Designing a minibinder against a bacterial HIT family hydrolase

The target is a bacterial HIT family hydrolase, with the sequence: MTYVEDTDREDEACPFCITIDQENSLPGLVVHTGNTSYVSLNLYPYNNGHLLVLPFRHVSDLVELTQEEASEMMAFLVEARTVLEKALVPDGYNIGTNLGSAAGAGIPGHVHFHVVPRWNGDTNFMPVTGDVKVLPETLAQTRERITTAWKNL

The starting binder, our first template, is: GLEEAAKKLLKAIGDAEIWLALSYVAYSAYYEGETAEEIADAIYEQAEKQGLSEEQMEYVEDFVDELAEEYEEDPEEALKEVRDFAIKNGLHNQ

Predicted complex (target, then binder):
């Protein structure tokens, strides 16, 4: 039997396994941190402001979350929804998680929740017929707006 | 160029999770103000952590060399090209 490494990627290989330096700045795409979990921008947002809420620990499923992690992550989902309202004023939200690759998770070894802001008619990213003024800002601009809004909660 | 190197890399690794991991490293380094050389090194190091074969790592090296060259000219455009490539090829699912 070939023991194929169907292991989760190790912590060192997982992009969601980040280290928070207590010196000040949030690393990369991270917009908020807590005791057990953090919030990051999605690198490939469906819509502007797409956030991820994740535990620091490399665990793949909701059943592995501690009560503290689950409680904090739920609080962060509420905060993320509030921050997105203040920063971007969306018309609605999709919030959820995909458990396992069969459900469409791109990094199934590290559980994460999506918070996706929505606007009526948000399929208009292709303005072939005219100059639609809805242009995506850069991720850096979105990060700044979201971090600023989070600080003012 | 960069698109051709990305196509070869995609063919060589064929794993969207690996591509996603490399992409996150690239963008994290960009937001932290890293140089073109530092971004290329970060991507290469992440690819090593993925356990890629020596042959696959050669494609990673070609990719990071092309990326670094374009990044020196226009960092935002270089990363946008990588992002657009990933979306076009279905490598962006999270």
């Amino acid at each position: 039997m070939t023991y194929v490494e169907d292991t989760d990627r190790e912590d060192e290989a997982c992009p969601f396994c980040i280290t928070i330096d207590q010196e000040n700045s949030l690393p990369g795409l991270v917009v908020h941190t807590g005791n057990t979990s953090y919030v990051s921008l999605n690198l490939y947002p469906y819509n502007n402001g797409h956030l991820l809420v994740l535990p620091f620990r490399h665990v793949s499923d909701l059943v592995e979350l501690t009560q503290e992690e689950a409680s904090e992550m739920m609080a962060f989902l509420v905060e993320a929804r509030t921050v997105l309202e203040k920063a971007l004023v969306p018309d609605g939200y999709n919030i959820g998680t995909n458990l396992g690759s069969a459900a469409g998770a791109g990094i199934p070894g590290h559980v994460h929740f999506h918070v996706v802001p929505r606007w009526n008619g948000d399929t208009n990213f292709m303005p072939v017929t005219g100059d639609v003024k809805v242009l995506p800002e850069t991720l850096a601009q979105t990060r700044e707006r979201i971090t600023t809004a989070w600080k003012n909660l | 160029g960069l698109e051709e190197a990305a196509k070869k890399l995609l063919k060589a690794i064929g794993d969207a999770e690996i591509w996603l991991a490399l992409s996150y490293v690239a963008y994290s380094a960009y937001y932290e103000g890293e140089t073109a050389e530092e971004i290329a090194d970060a991507i290469y190091e992440q690819a090593e952590k993925q356990g890629l074969s020596e042959e696959q790592m050669e494609y990673v090296e070609d990719f990071v060399d092309e990326l670094a060259e374009e990044y020196e000219e226009d960092p935002e455009e270089a990363l946008k090209e990588v992002r657009d490539f990933a979306i076009k090829n279905g490598l962006h699912n999270q």

All structures here are predicted, and every verdict on binding is computed from them rather than measured.

The first candidate has tyrosine in place of the binder's Glu17, methionine in place of Ser23 and phenylalanine in place of Tyr27. Versus the template, it is predicted to be a far weaker binder. In the template, Glu17 rests on target Ile107, Ser23 hydrogen-bonds to target Tyr44, and Tyr27 meets target Leu43 and Leu139. The variant cannot be placed reliably, so we cannot single out a cause. The template stays.

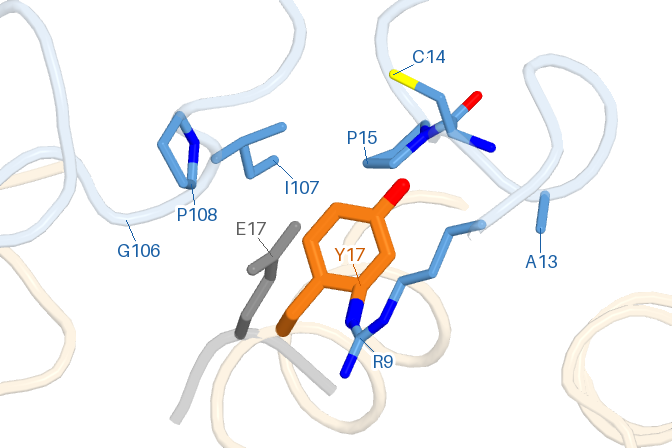
Tyrosine in place of Glu17 near target Pro15 and Ile107, with the old side chain gray, the new one orange and target residues blue. The close-ups each come from a single predicted structure, whose polar contacts are dashed; the text goes by what most predictions agree on, which may be fewer bonds.

Introducing phenylalanine in place of Tyr27, valine in place of Tyr31 and serine in place of Glu76 is predicted to raise binding. The binder shifts. Phe27 keeps target Leu43 and trades Leu139 for Pro136, nonpolar surroundings that plausibly suit a ring without a hydroxyl. Val31 keeps target Leu29 and Ala140 but gives up a hydrogen bond, and Ser76 meets target Glu137. Binder Tyr30 gains target Pro136, while Ser23 loses its hydrogen bond. The mutations share the credit, and this becomes the template.

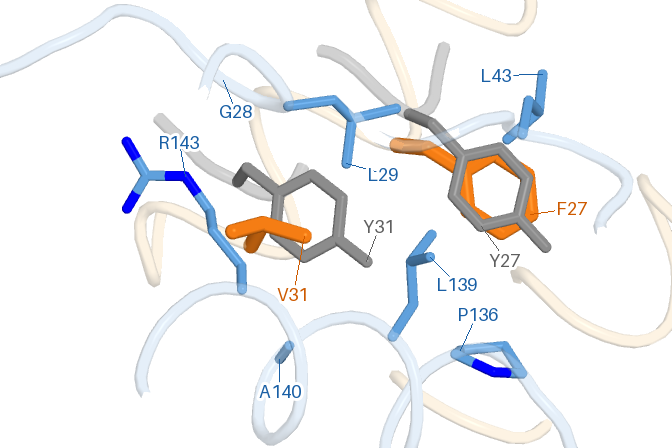
Valine in place of Tyr31 and phenylalanine in place of Tyr27, near target Leu29, Leu43, Pro136 and Ala140.

Putting isoleucine in place of Ala21, glycine in place of Tyr30, arginine in place of Lys49 and glycine in place of Arg83 makes the binder bind far worse in the prediction. No dependable complex emerges. The glycines remove side chains that lay against target Pro136 and Tyr44, and isoleucine may crowd target Pro15. We keep the template.

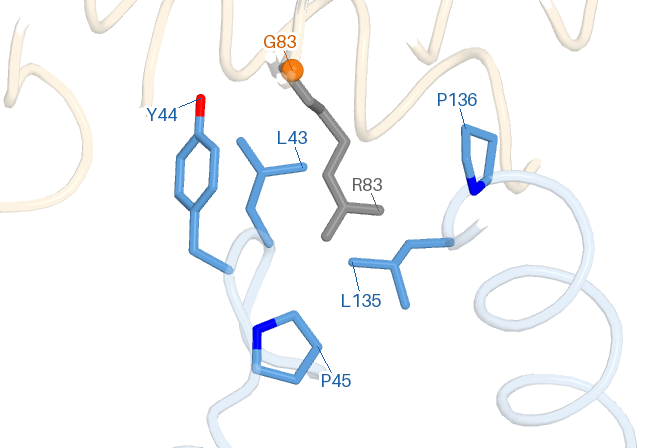
Glycine in place of Arg83, overlaid on the template's pose near target Leu43, Tyr44 and Pro136.

The next candidate has serine in place of Asp15, methionine in place of Gln50, leucine in place of Glu77 and leucine in place of Arg83. It is predicted to be the stronger binder. Arg83 touched only target Tyr44, whereas Leu83 also reaches Leu43 and Pro136, a nonpolar match that may help. Met50 lies against target Glu12 and Ala13 without glutamine's hydrogen bond. Positions 15 and 77 make no lasting contact. All four mutations enter the template.

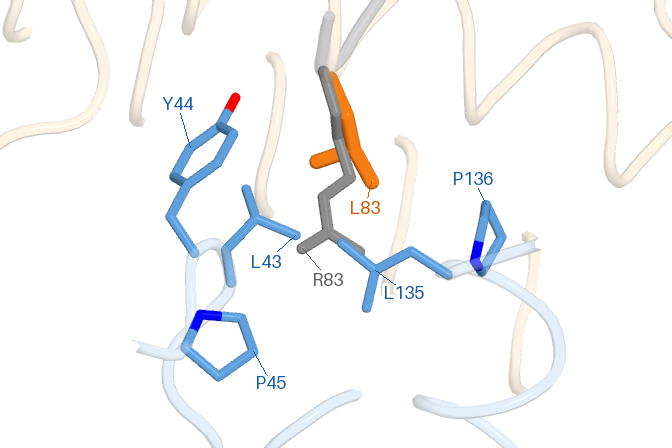
Leucine in place of Arg83, near target Leu43, Tyr44 and Pro136.

Introducing proline in place of both Glu17 and Leu20, aspartate in place of Ala21 and threonine in place of Ser28 is expected to lower binding sharply. The model finds no convincing arrangement. Proline lacks the backbone NH that a helix needs, so two of them probably distort the binder's second helix where it covers target Pro15, Tyr44 and Ile107. The template is unchanged.

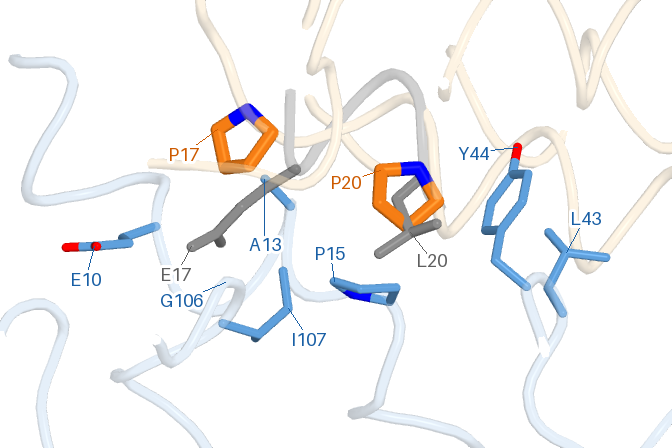
Proline in place of Leu20 and Glu17, overlaid on the template's pose near target Pro15, Tyr44 and Ile107.

Tryptophan in place of Ser23 and serine in place of Lys80 make the modelled binding much worse. Ser23 only grazed target Leu43 and Tyr44, and Lys80 leaned on target Pro136. The variant's position is uncertain, but like the earlier methionine, tryptophan may be too large for position 23. Neither mutation is kept.

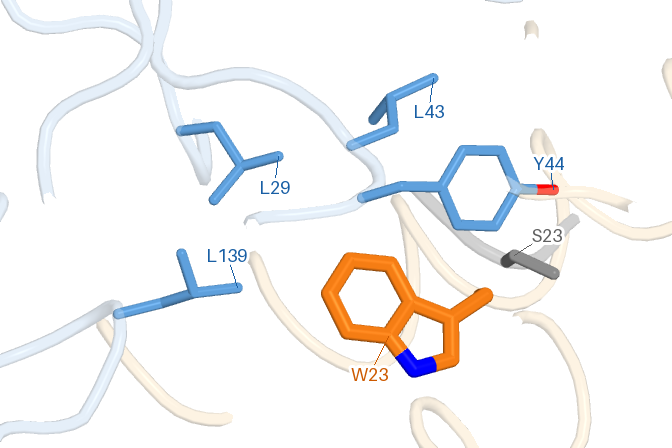
Tryptophan in place of Ser23, near target Leu43 and Tyr44.

With tyrosine in place of Leu20, isoleucine in place of Phe27, tyrosine in place of Lys80 and phenylalanine in place of Ile87, the candidate is predicted to be the weaker binder. Tyr20 adds target Phe16 and Leu43, but binder Tyr24 loses Phe16 and its hydrogen bond to the Leu43 backbone, suggesting that the rings compete for space. Ile27 loses target Pro136, and Phe87 leaves target Tyr44. Tyr80 gains contacts, including a hydrogen bond to the target's Thr129 backbone, yet we retain the template.

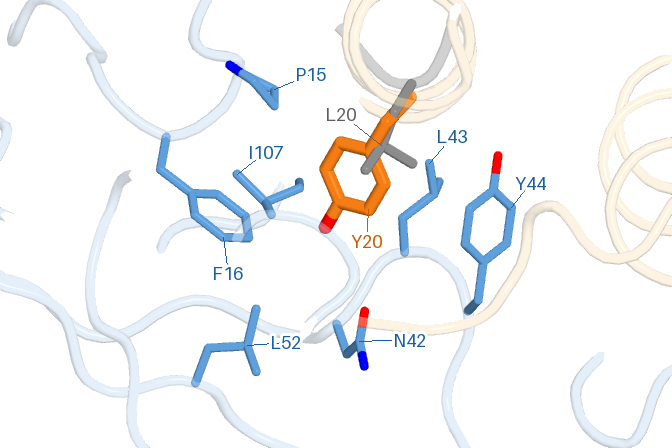
Tyrosine in place of Leu20, near target Pro15, Phe16, Leu43 and Tyr44.

Introducing leucine in place of Tyr24, tyrosine in place of Phe27 and phenylalanine in place of Met50 is predicted to lower binding greatly. No trustworthy binding mode appears. Tyr24 lay against target Phe16, Leu29 and Leu43 while hydrogen-bonding to the Leu43 backbone. Leucine is shorter and has no hydroxyl, making it a likely contributor. The template stands.

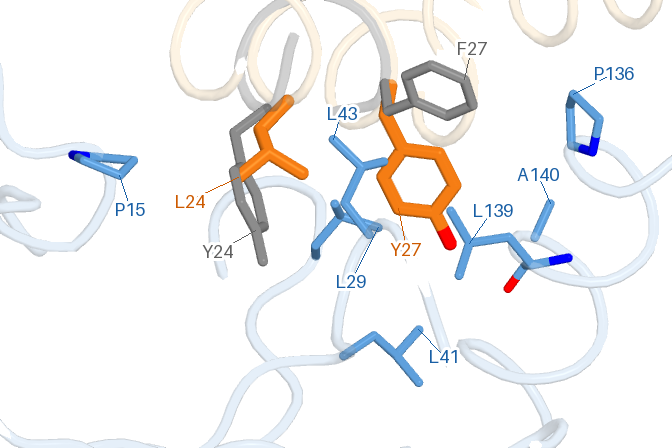
Tyrosine in place of Phe27 and leucine in place of Tyr24, overlaid on the template's pose near target Leu29, Leu43 and Pro136.

Valine in place of Ser76 and phenylalanine in place of Gln94 make the predicted binding far worse. Ser76 touched target Glu137. Gln94, the binder's last residue, hydrogen-bonded to target Asn42 and, through its backbone, to Gly106, Ile107 and His112. The variant has no reliable placement, perhaps because a bulky nonpolar ring disrupts this network. We discard it.

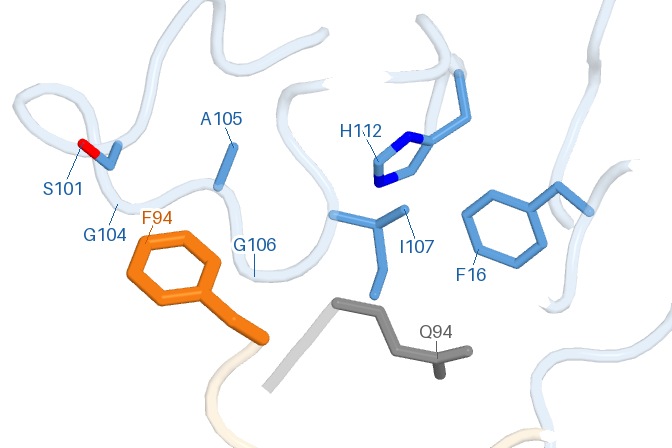
Phenylalanine in place of Gln94, overlaid on the template's pose near target Gly106, Ile107 and His112.

Now take methionine in place of Ile18, serine in place of Ala21, glutamate in place of Ser76 and glycine in place of Leu83. Versus the template, this is predicted to be the stronger binder. Met18 and Ser21 keep their positions' contacts with target Ala13 and Pro15. Glu76 reaches target Pro136 but sits near the like-charged Glu137, and Gly83 gives up most of leucine's contacts. Meanwhile binder Phe27 gains target Val134, and Ile87 gains target Val132 and Lys133. Removing bulk may let this loop approach, although glycine at 83 also appeared in a candidate that fared badly. This becomes the template.

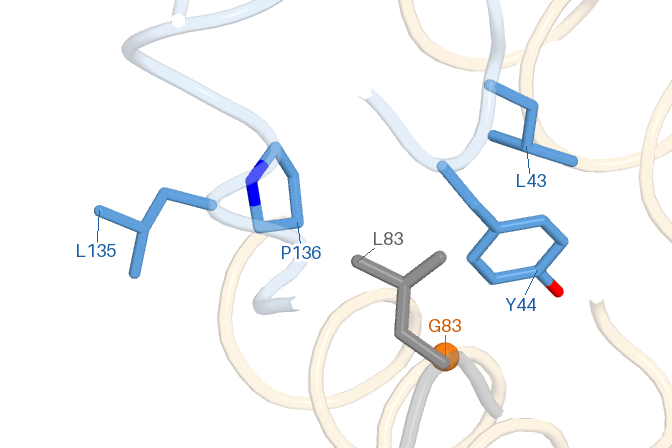
Glycine in place of Leu83, near target Leu43, Tyr44 and Pro136.

Introducing arginine in place of Glu17, tryptophan in place of Tyr24, alanine in place of Lys80 and lysine in place of Ala86 is expected to lower binding steeply. The complex is not modelled with confidence. Tryptophan cannot reproduce tyrosine's hydroxyl bond to target Leu43, and lysine puts bulk and charge where alanine met target Tyr44. Either could matter, and the template stays.

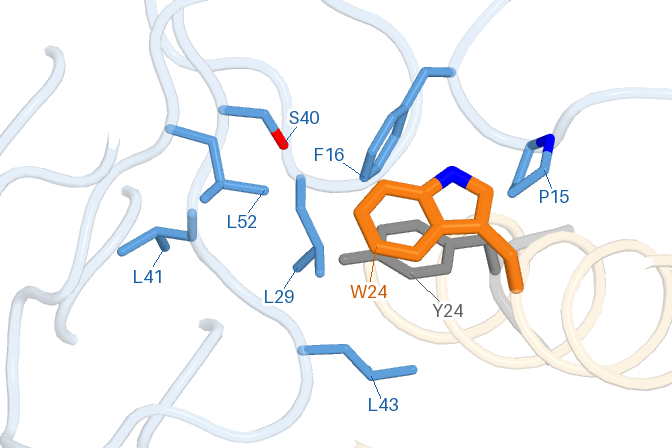
Tryptophan in place of Tyr24, near target Phe16, Leu29 and Leu43.

Leucine in place of both Phe27 and Gln94 makes the binder bind far worse in the model. Leu27 holds target Leu43 but loses Val134 and Pro136. Leu94 keeps a backbone bond to target Gly106 and touches Ile107, but the hydrogen bonds to Asn42, Ile107 and His112 disappear. Binder Ser23 regains its bond to target Tyr44, which apparently cannot compensate. The template is retained.

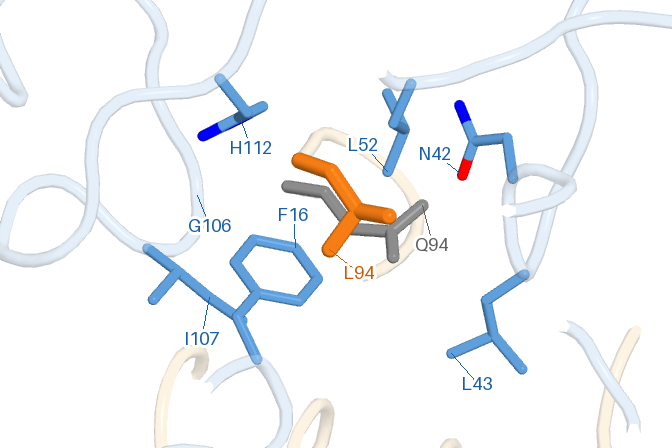
Leucine in place of Gln94, near target Asn42, Gly106, Ile107 and His112.

A candidate with valine in place of Met18, asparagine in place of Leu20, arginine in place of Leu79 and valine in place of Lys80 is predicted to be much the weaker binder. The binder shifts, Val18 leaves target Ala13, and positions 79 and 80 leave target Pro136. Asn20 hydrogen-bonds to target Tyr44 but abandons Pro15 and Ile107, and binder Tyr24 loses its bond to target Leu43. New polar contacts seem a poor trade for this nonpolar packing. We keep the template.

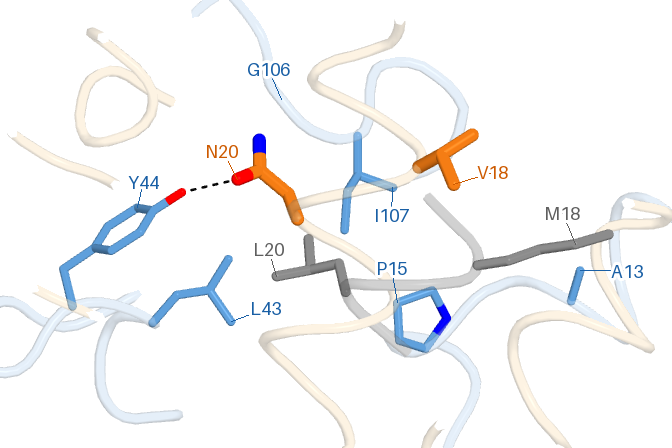
Asparagine in place of Leu20 and valine in place of Met18, near target Ala13, Pro15, Tyr44 and Ile107.

Introducing aspartate in place of Ser28, tryptophan in place of Tyr30, aspartate in place of Glu76 and arginine in place of His92 is predicted to lower binding substantially. The original residues touched target Gly28, Pro136, Glu137, Tyr44 and Val132. With no credible structure of the new complex, the contacts cannot explain the loss. Nothing is carried forward.

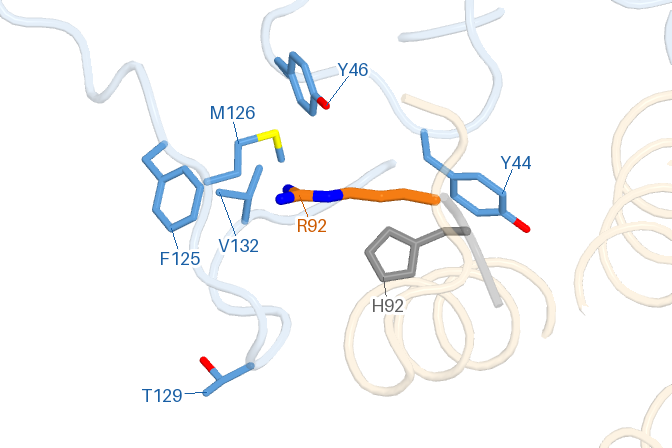
Arginine in place of His92, near target Tyr44 and Val132.

Aspartate in place of both Ser23 and Glu32 makes the binder bind better in the prediction. Ser23 only brushed target Leu43 and Tyr44, whereas Asp23 sits against both and hydrogen-bonds to Tyr44. A short carboxylate is a good acceptor for a tyrosine hydroxyl. Asp32 keeps the hydrogen bond to the target's Gly28 backbone, with less packing. Position 23 is the likelier source of the gain, though it is not tested alone. Both mutations enter the template.

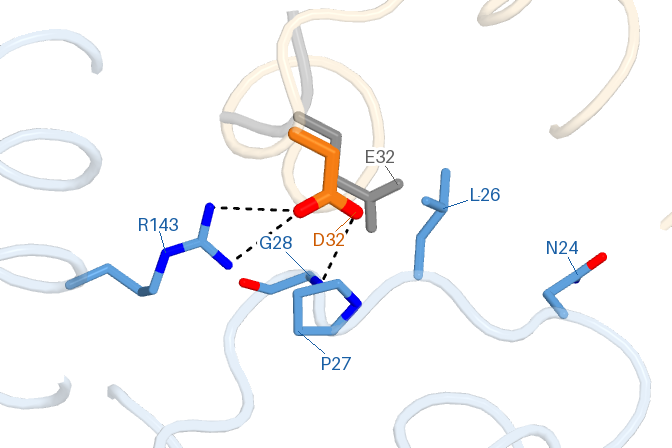
Aspartate in place of Glu32, near target Pro27, Gly28 and Arg143.

With phenylalanine in place of both Val31 and Asp32, glutamate in place of Asp84 and methionine in place of Ala86, the candidate is predicted to be far weaker than the template. Its placement is unresolved. Val31 fitted against target Gly28, Ala140 and Arg143, where two adjacent rings may be too much, and Phe32 cannot offer aspartate's side-chain hydrogen bond. The template stays.

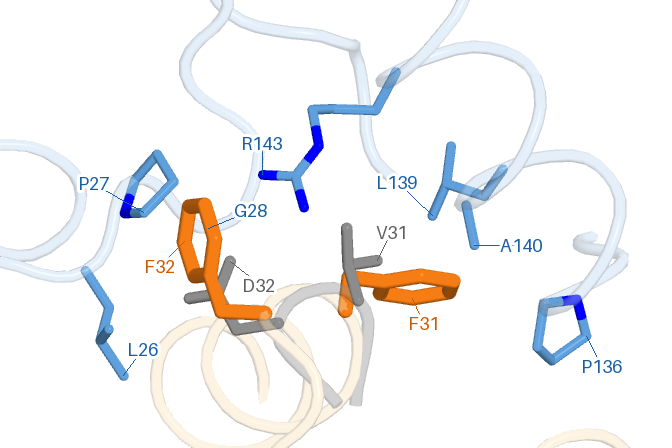
Phenylalanine in place of Val31 and Asp32, overlaid on the template's pose near target Gly28, Ala140 and Arg143.

Introducing arginine in place of Tyr24, phenylalanine in place of Tyr30, glutamate in place of Asp32 and lysine in place of Gly83 is expected to lower binding. Arg24 hydrogen-bonds to target Ser40 but loses Leu29 and Leu43. Phe30 loses the hydrogen bond to target Glu137, while Glu32 keeps the one to target Gly28. Lys83 bonds to the backbone of target Leu43 and Val134, but binder Phe27 and Ile87 lose target Val134 and Lys133, consistent with bulk at 83 holding that loop away. The template stands.

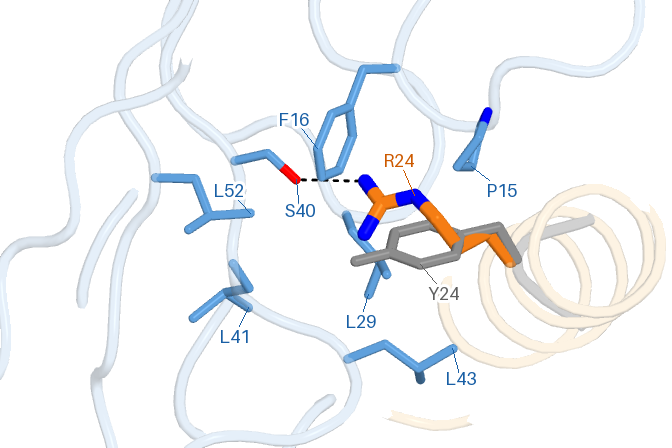
Arginine in place of Tyr24, near target Phe16, Leu29, Ser40 and Leu43.

Tyrosine in place of Phe27, valine in place of Glu34, glutamine in place of Glu76 and serine in place of Ile87 make the computed binding far worse. Tyr27 trades target Val134 and Pro136 for Leu139, and Ser87 loses target Tyr44, Val132 and Lys133. Gln76 removes the like-charge pairing with target Glu137 but, like Val34, makes no lasting contact. Lost packing probably outweighs any relief of repulsion, and the template stays.

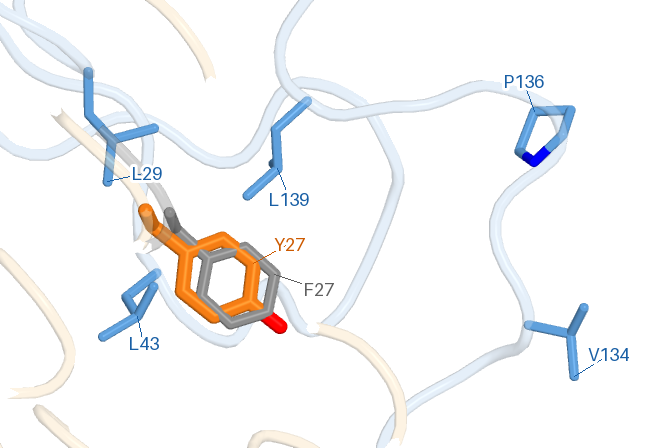
Tyrosine in place of Phe27, near target Leu43, Val134, Pro136 and Leu139.

The best design overall is the template that gained Asp23 and Asp32, and it is predicted to bind far better than the starting binder. Its sequence is: GLEEAAKKLLKAIGSAEMWLSLDYVAFSAYVDGETAEEIADAIYEQAEKMGLSEEQMEYVEDFVDELAEEYEEDPELALKEVGDFAIKNGLHNQ

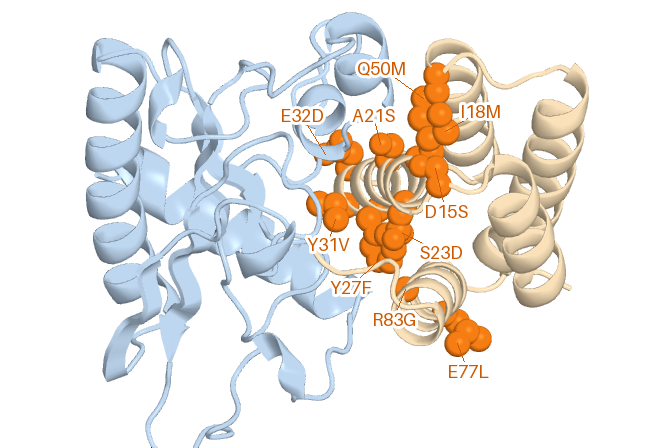
The final complex, with the target pale blue, the binder pale orange and side chains that differ from the start shown as orange spheres.

Because the mutations come in groups, lessons about single positions are inferences. The predictions favor a binder whose second helix covers the target's nonpolar surface: leucine at 20 against Pro15, Tyr44 and Ile107, tyrosine at 24 with its hydroxyl bonded to the Leu43 backbone, and phenylalanine at 27 against Leu43, Val134 and Pro136. Around these, they favor a small residue at 21, aspartate at 23 bonding to target Tyr44, tyrosine at 30, a compact valine at 31 and a short hydrogen-bond acceptor at 32.

Elsewhere they favor little bulk at 83 and 86, isoleucine at 87 against target Tyr44 and Val132, and a terminal Gln94 bonded to target Asn42, Gly106, Ile107 and His112. They disfavor prolines in the second helix, large side chains at 23, replacements for Tyr24 or Gln94, and polar residues that give up the packing at 20 or 87.